The target is a plasmid stabilization protein from Hyphomicrobiales, or possibly one domain of it.

Target sequence: MIYYLLPRAEEDIEQIGDYLAERSPPAAARLVEAFHEKWLRLTHFPHLGIEREDIMPGIQHVVVADYVALYRVTEEGIEIVRVFHGHRHITAGHL

The binder was a nanobody, numbered here sequentially and not by an antibody scheme.

Starting sequence: EVQLVESGGGVVQPGGSLRLSCVASRIILRFYLMAWYRQTPGNQRDWLATIAGRKITIYADSVKGRFTVSRDNAKNTVYLQMNSLRPEDTALYYCRDPNYDYWGQGTLVTVSS

Here is the predicted structure of the unmutated complex.
């Protein structure tokens, strides 16, 4: 099983990383490492996350630092859909 | 199992350029996350740059503006383009995925007149 990011999720992480790198490049690198460590873990434990049927059928979430990552399990593997700051209210329109 | 092979090191004059390569063997998975490090004798390895996916690049302040990390997925290779080299860039250079406990042999870069 592999993981892959949808373009919107990659953009989300890029924006997060750019903001943090402006102040601390090492901290931005560590955060990106933490995201990818979590993605890899999901490839071994696909249903580790919390089901979010309230957003969309088949969507689950996991937490990394102060962020919530939305993902689904597909035939191809773990699909990372979006990454949001943890205080955000997430709806289907955000997808 | 991942084996990483660094190459492209050599001797170059100050102000010169080199491009280092990092090739994964045996792994079908794309290099999604890779980082470059360097080490001088008697010192710990220093983080230089990280690339994740196709867009995310992060650089240590000491190399920002001079070094560029990039990837070629078709060749399963990550590159470090080093420009405006200085004598203090002389080191053994390594690539690795920070989530895996593997270090290669490294590739030596010597910047001297």
């Amino acid at each position: 099983m592999i993981y892959y990011l949808l373009p919107r999720a990659e953009e989300d992480i890029e924006q997060i990383g750019d903001y943090l790198a402006e102040r601390s490049p090492p901290a931005a690198a560590r955060l990106v490492e933490a995201f990818h460590e979590k993605w890899l873990r999901l490839t071994h434990f696909p249903h580790l996350g919390i089901e979010r049927e309230d957003i969309m059928p088949g969507i689950q979430h996991v937490v990394v630092a102060d962020y919530v990552a939305l993902y689904r399990v597909t035939e191809e593997g773990i699909e990372i859909v979006r990454v949001f700051h943890g205080h955000r209210h997430i709806t289907a329109g955000h997808l | 199992e991942v084996q990483l092979v660094e190459s492209g090191g050599g001797v170059v004059q100050p102000g010169g350029s080199l491009r280092l390569s990092c090739v994964a063997s045996r792994i079908i998975l794309r290099f999604y996350l890779m980082a470059w490090y360097r080490q001088t004798p008697g010192n710990q390895r220093d983080w230089l740059a990280t690339i994740a996916g196709r867009k995310i690049t992060i650089y240590a302040d000491s190399v920002k503006g001079r070094f560029t990390v990039s990837r070629d997925n078709a060749k399963n290779t990550v590159y470090l383009q080093m420009n405006s080299l200085r004598p203090e860039d002389t080191a053994l250079y390594y690539c690795r995925d920070p989530n895996y406990d593997y270090w290669g042999q490294g590739t030596l870069v010597t910047v001297s007149s």

The site on the target comprised a strand (Tyr3 to Leu5), an acidic helix (Glu10, Ile13, Glu14) and a helical stretch from Pro25 to Leu40. The nanobody's CDR1 lay near target Tyr3 and His36, CDR2 reached from Glu10 to His36, and CDR3 met Glu33, Glu37 and Leu40. Every structure and every effect on binding described here was calculated, not measured. Mutations were always in the binder, and each mutant was compared with the parent sequence, the best design up to that point.

Leu33Lys/Ile58Val was predicted to be very harmful. Leu33 had packed against target Glu33 and His36, and Ile58 against Pro25, Ala28, Ala29 and Val32. The mutant could not be placed reliably. Burying a lysine may have been costly even beside a glutamate, and valine offered less bulk to a nonpolar patch.

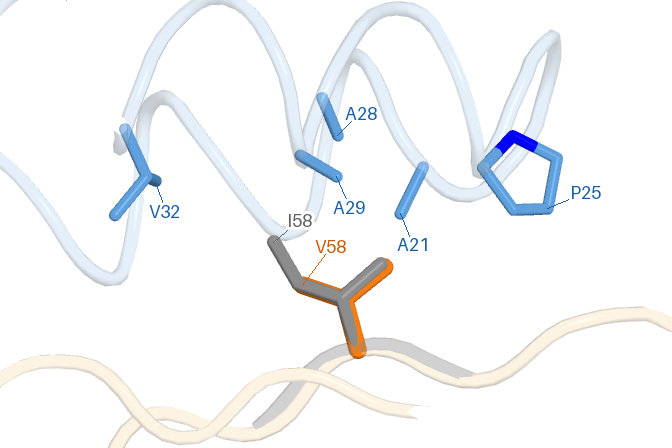
Ile58Val laid onto the parent's pose near target Pro25, Ala28, Ala29 and Val32, with the old side chain gray, the new one orange and target residues blue. The close-ups each come from a single predicted structure, whose polar contacts are dashed; a bond that most other predictions lack is treated as absent in the text.

With Leu33Val/Ala52Pro/Ile58Asp, computed binding went down sharply, and no dependable pose emerged. Ala52 had rested against target His36. Proline could have strained CDR2, while valine shortened the side chain at 33 and aspartate brought charge to the nonpolar partners of Ile58.

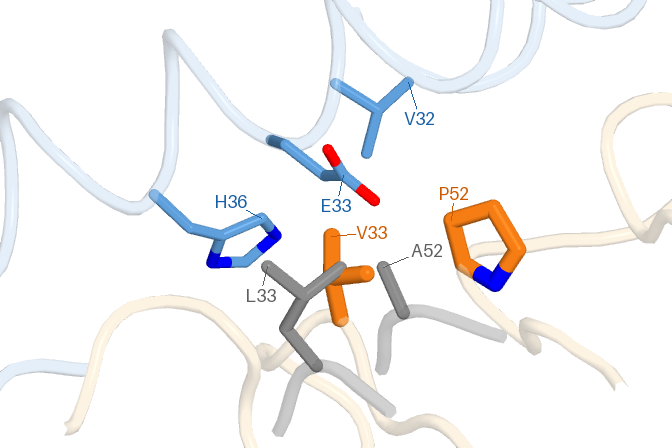
Leu33Val and Ala52Pro beside target Val32, Glu33 and His36.

Leu29Phe/Tyr59Leu was predicted to be harmless but no improvement, so the parent was kept. Phe29 lost the contact that Leu29 had made with target Ile2, and either residue at 59 only grazed Pro25. Both positions seemed peripheral.

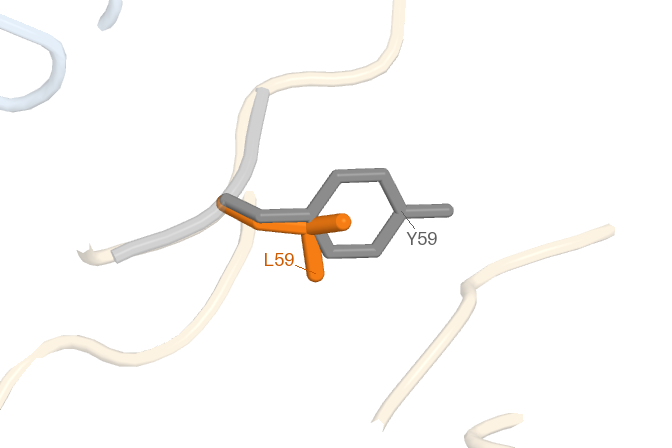
Tyr59Leu, with no target residue near enough to draw.

Tyr32Phe/Pro98Lys was far less likely to bind, by the model, which found no convincing arrangement. Tyr32 had lain against target Tyr3 and His36, and Pro98 against Glu33. Phenylalanine kept the ring without its hydroxyl, and replacing proline may have loosened CDR3.

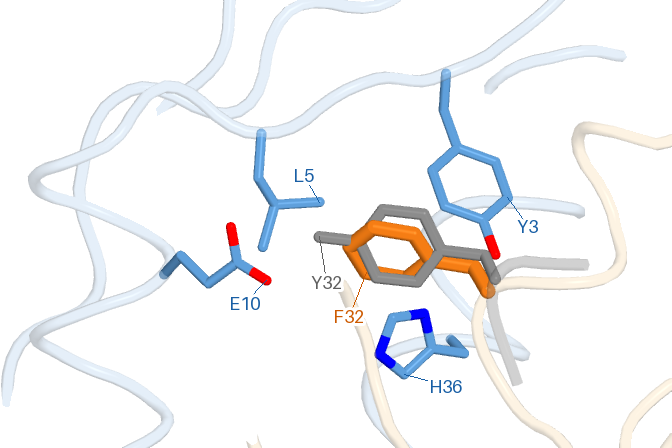
Tyr32Phe overlaid on the parent's pose, with target Tyr3, Leu5, Glu10 and His36.

Predicted affinity fell steeply for Tyr32Phe/Thr50Gly, and the pose was again uncertain. Thr50 had only brushed target Ala29, but glycine can destabilize a strand. Two setbacks sharing Tyr32Phe suggested that the hydroxyl mattered, though the mutation was never tested alone.

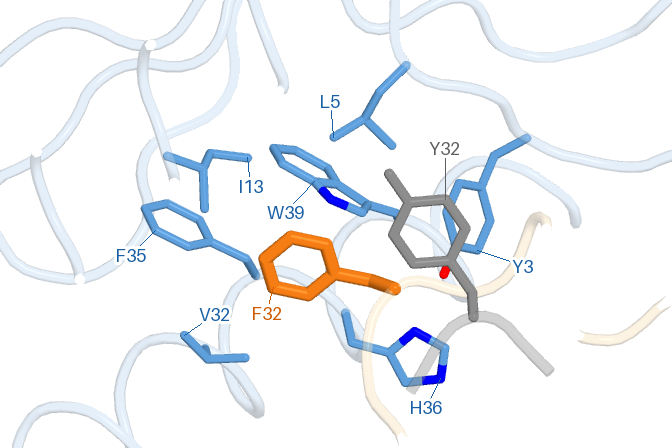
Tyr32Phe among target Tyr3, Leu5, Val32, His36 and Trp39.

Tyr59His/Asn99Tyr was expected to hurt greatly and yielded no trustworthy complex. Tyr59 had hardly reached the target, whereas Asn99 had packed on target Glu37, where a large ring may not have fitted.

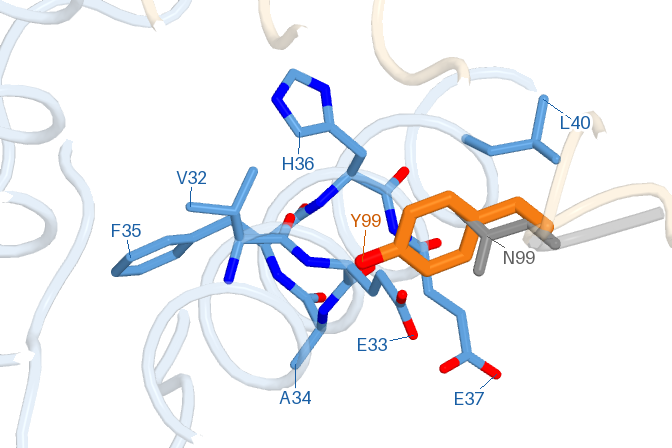
Asn99Tyr superimposed on the parent's pose near target Glu33, His36, Glu37 and Leu40.

For Tyr59Trp/Tyr100Trp, predicted affinity decreased. The larger rings found no new partners: Trp59 still skimmed target Pro25 and Trp100 still met Leu40. Elsewhere, binder Arg54 lost its backbone hydrogen bond to target Glu10, a possible cause that the local contacts did not explain.

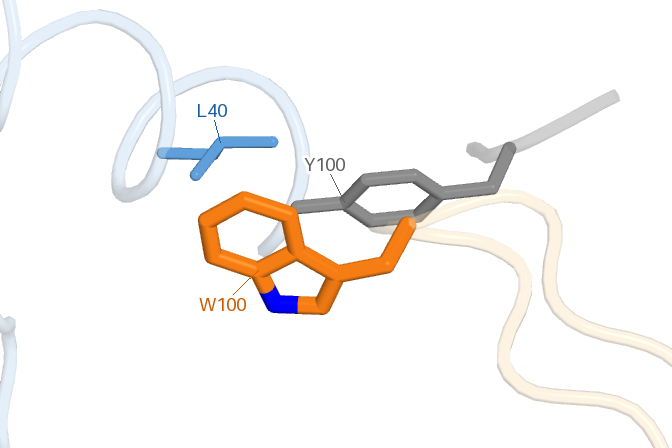
Tyr100Trp next to target Leu40.

Tyr32Gln/Pro98Asn sent computed binding far down, leaving no credible pose. Flexible polar residues replaced the ring that had met target Tyr3 and His36 and the proline that had met Glu33. Lost packing and loop rigidity were both plausible causes.

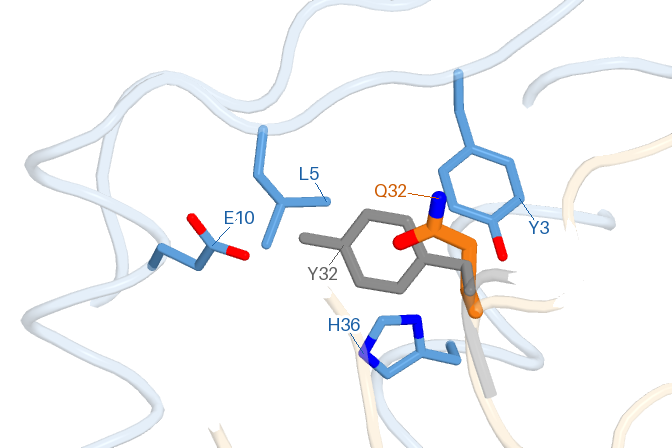
Tyr32Gln near target Tyr3, Leu5, Glu10 and His36.

Arg54Ser/Tyr100Ser was expected to help, and became the parent sequence. Ser54 kept the backbone hydrogen bond to target Glu10 and traded arginine's salt bridge for another hydrogen bond. Binder Lys55 and Ile56 now packed on Glu10 too, suggesting that the smaller residue let CDR2 settle closer. Ser100 gave up target Leu40, a contact the design apparently could spare.

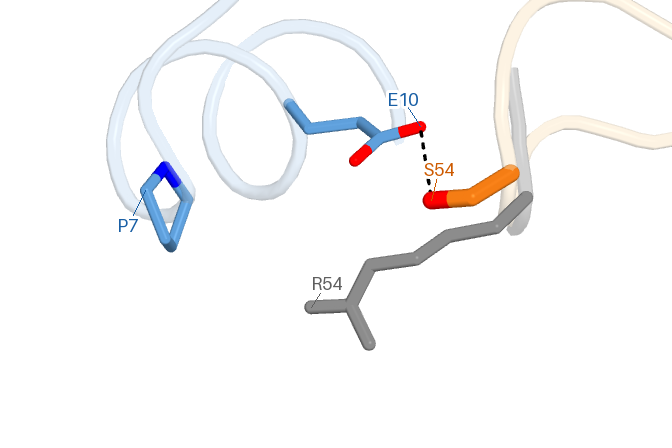
Arg54Ser beside target Pro7 and Glu10.

Phe31His/Ala52Phe increased predicted affinity and was carried forward. His31 retained the backbone hydrogen bond to target Tyr3 and the packing on Tyr4, and added packing on Tyr3. In this parent, Ala52 had scarcely touched target Glu10 and Val32, but Phe52 reached Leu5, Ile13, Val32 and His36. Filling that largely nonpolar space probably contributed, although the two mutations were not separated.

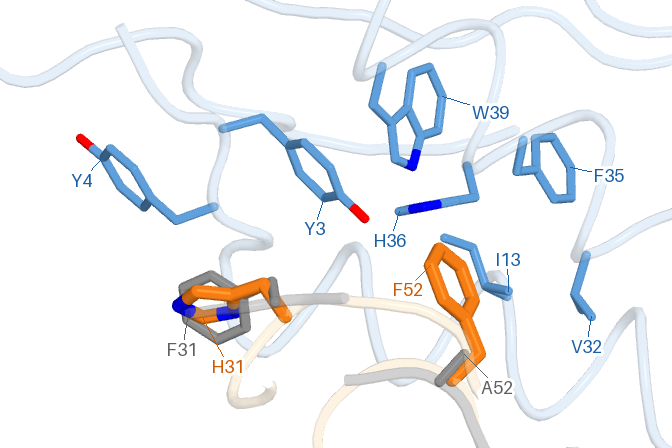
Ala52Phe and Phe31His with target Tyr3, Tyr4, Ile13, Val32 and His36.

Leu33Lys/Phe52Tyr/Ile56Tyr was predicted to be severely harmful, with no reliable placement. Lysine again replaced the leucine lying on target Val32, Glu33 and His36. Position 52 gained a hydroxyl, and a bulky ring replaced Ile56 against target Glu10, Ile13 and Glu14, where it may have crowded the helix.

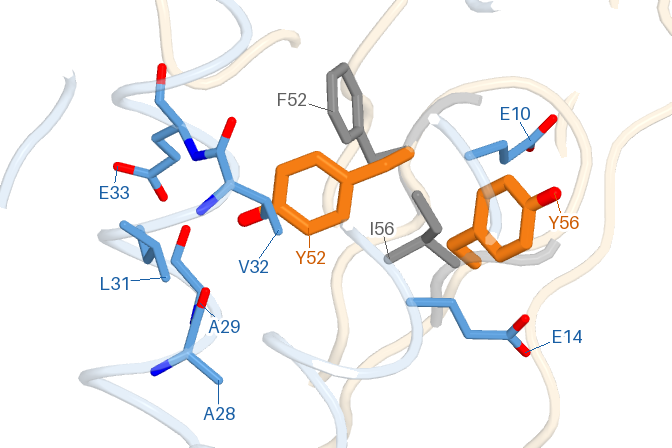
Ile56Tyr and Phe52Tyr laid onto the parent's pose, with target Glu10, Glu14, Val32 and Glu33.

Computed binding went up with His31Tyr/Phe52Tyr/Asn99Pro, which became the parent sequence. Tyr31 kept the contacts of histidine and extended to target Leu5. Tyr52 gave up Val32 but packed on Tyr3, Leu5, Ile13 and His36 and hydrogen-bonded to Tyr3 and Trp39, so its hydroxyl had polar partners. Pro99 packed on target Glu37, which Asn99 had only grazed in this parent, and may have stiffened CDR3. Tyr52 alone was therefore unlikely to explain the preceding mutant's setback.

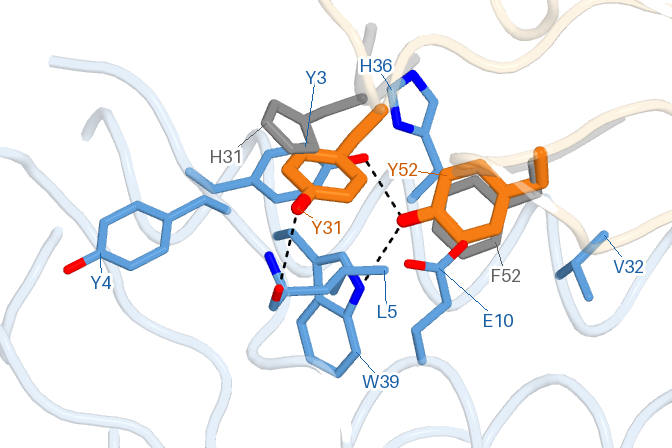
Phe52Tyr and His31Tyr with target Tyr3, Tyr4, Leu5, His36 and Trp39.

Lys55Arg/Ile56His/Thr57Lys was much less likely to bind, by the model. Lys55 had formed a backbone hydrogen bond to target Glu10 and a salt bridge with Glu14, yet Arg55 held no lasting contact despite its like charge. His56 kept Glu14 and hydrogen-bonded to Asp18 but lost Glu10 and Ile13, while position 57 stayed unengaged. The pose shifted, and binder Tyr52 lost its hydrogen bond to Tyr3 and its packing on Leu5 and His36. The new contacts apparently did not compensate.

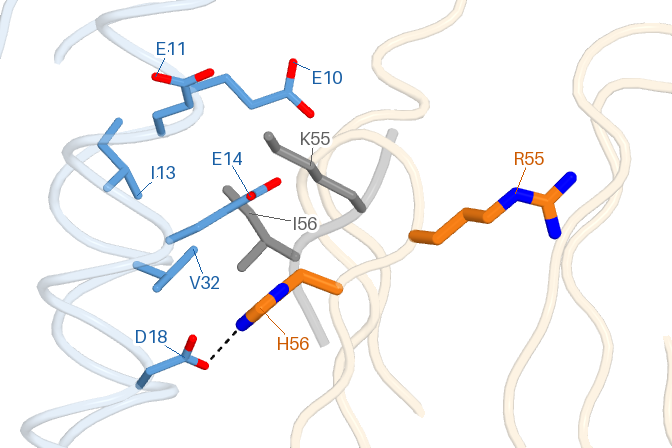
Ile56His and Lys55Arg near target Glu10, Ile13, Glu14 and Asp18.

Gly53Asn/Lys55His left predicted affinity about the same and was not adopted. Where glycine had barely reached target Glu10, Asn53 hydrogen-bonded to it and packed on it and Leu5. His55 kept the backbone bond to Glu10 and exchanged the Glu14 salt bridge for a hydrogen bond. Gains and losses may have cancelled.

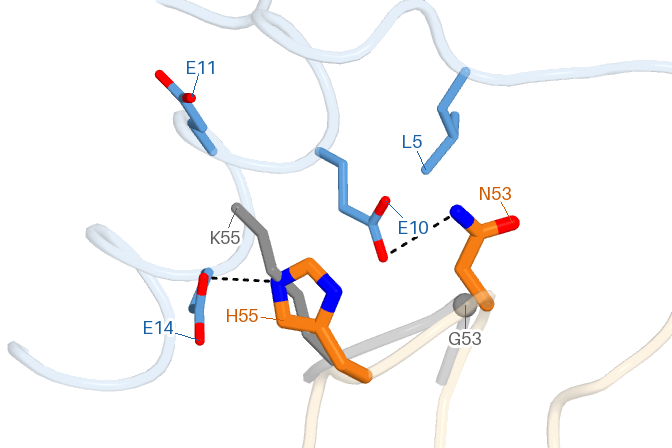
Lys55His and Gly53Asn with target Leu5, Glu10 and Glu14.

Leu33Ala/Tyr52Phe/Ile58Asn was expected to hurt badly, and its pose could not be established. Alanine removed most of the side chain lying on target Val32, Glu33 and His36. Phenylalanine lacked the hydroxyl that had bonded to Tyr3 and Trp39, and asparagine was a polar substitute against Pro25, Ala28 and Val32.

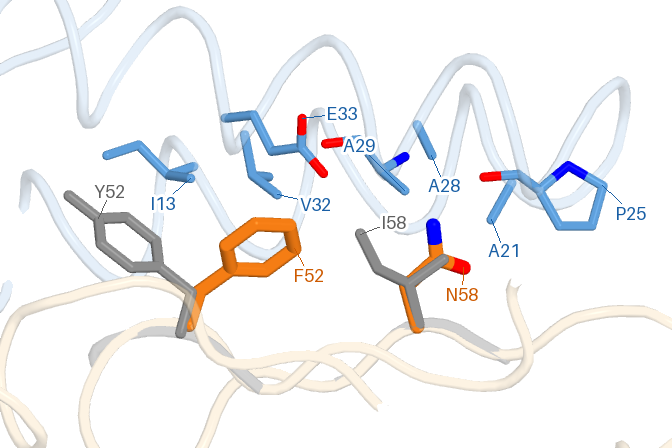
Tyr52Phe and Ile58Asn overlaid on the parent's pose, with target Ile13, Pro25, Ala28 and Val32.

Computed binding dropped heavily with Tyr52Phe/Lys55Glu/Ile56Val, which had no well-defined pose. Besides losing the hydroxyl at 52 and trimming Ile56, it put a negative charge by target Glu10 and Glu14. Repulsion was a plausible cause, particularly as Phe52 had served in an earlier parent.

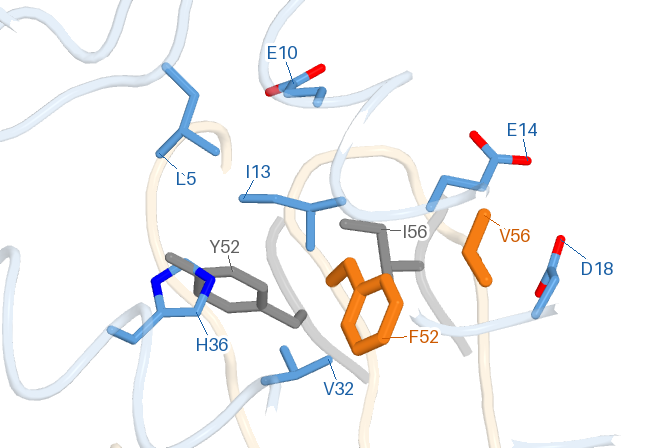
Tyr52Phe and Ile56Val near target Leu5, Glu10, Ile13, Glu14 and His36.

Gly53His/Tyr59Arg caused a large decrease in predicted affinity. His53 packed on target Leu5 without the Glu10 hydrogen bond that asparagine had made, and Arg59 only skimmed Pro25. Binder Ile58 gained Ala29, while Tyr52 lost Ile13. These modest changes did not account for the size of the drop.

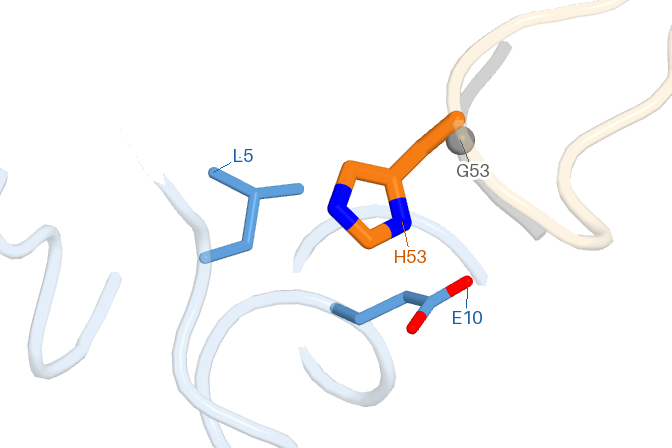
Gly53His beside target Leu5 and Glu10.

The best design overall carried Phe31Tyr/Ala52Tyr/Arg54Ser/Asn99Pro/Tyr100Ser. It had a confidently modelled interface and was predicted to bind far better than the starting nanobody.

Final sequence: EVQLVESGGGVVQPGGSLRLSCVASRIILRYYLMAWYRQTPGNQRDWLATIYGSKITIYADSVKGRFTVSRDNAKNTVYLQMNSLRPEDTALYYCRDPPSDYWGQGTLVTVSS

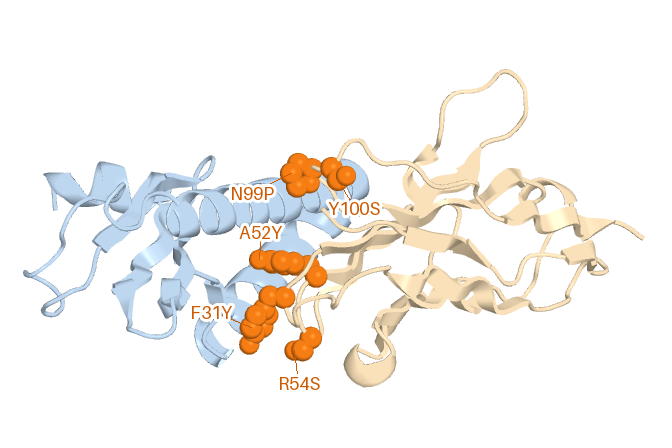
The final complex, with the target pale blue, the binder pale orange and side chains that differ from the start as orange spheres.

For this target, the predictions favored aromatic residues at binder positions 31 and 52: tyrosine along the Tyr3 to Leu5 strand, and tyrosine packing among Leu5, Ile13 and His36 while hydrogen-bonding to Tyr3 and Trp39. At the acidic helix, they favored a small polar residue at 54, a hydrogen-bond donor such as lysine at 55 and isoleucine at 56. Leu33, Ile58 and the unvaried framework Trp47 covered the target from Pro25 to His36, with Tyr32 on His36 and prolines at 98 and 99 against Glu33 and Glu37. Contacts from positions 29 and 100 appeared dispensable.

The predictions argued against shrinking Leu33 or Ile58 or making them polar, replacing Tyr32, Ile56 or Pro98, and placing an acid at 55. Because mutations always came in groups, these preferences remain inferences about individual positions.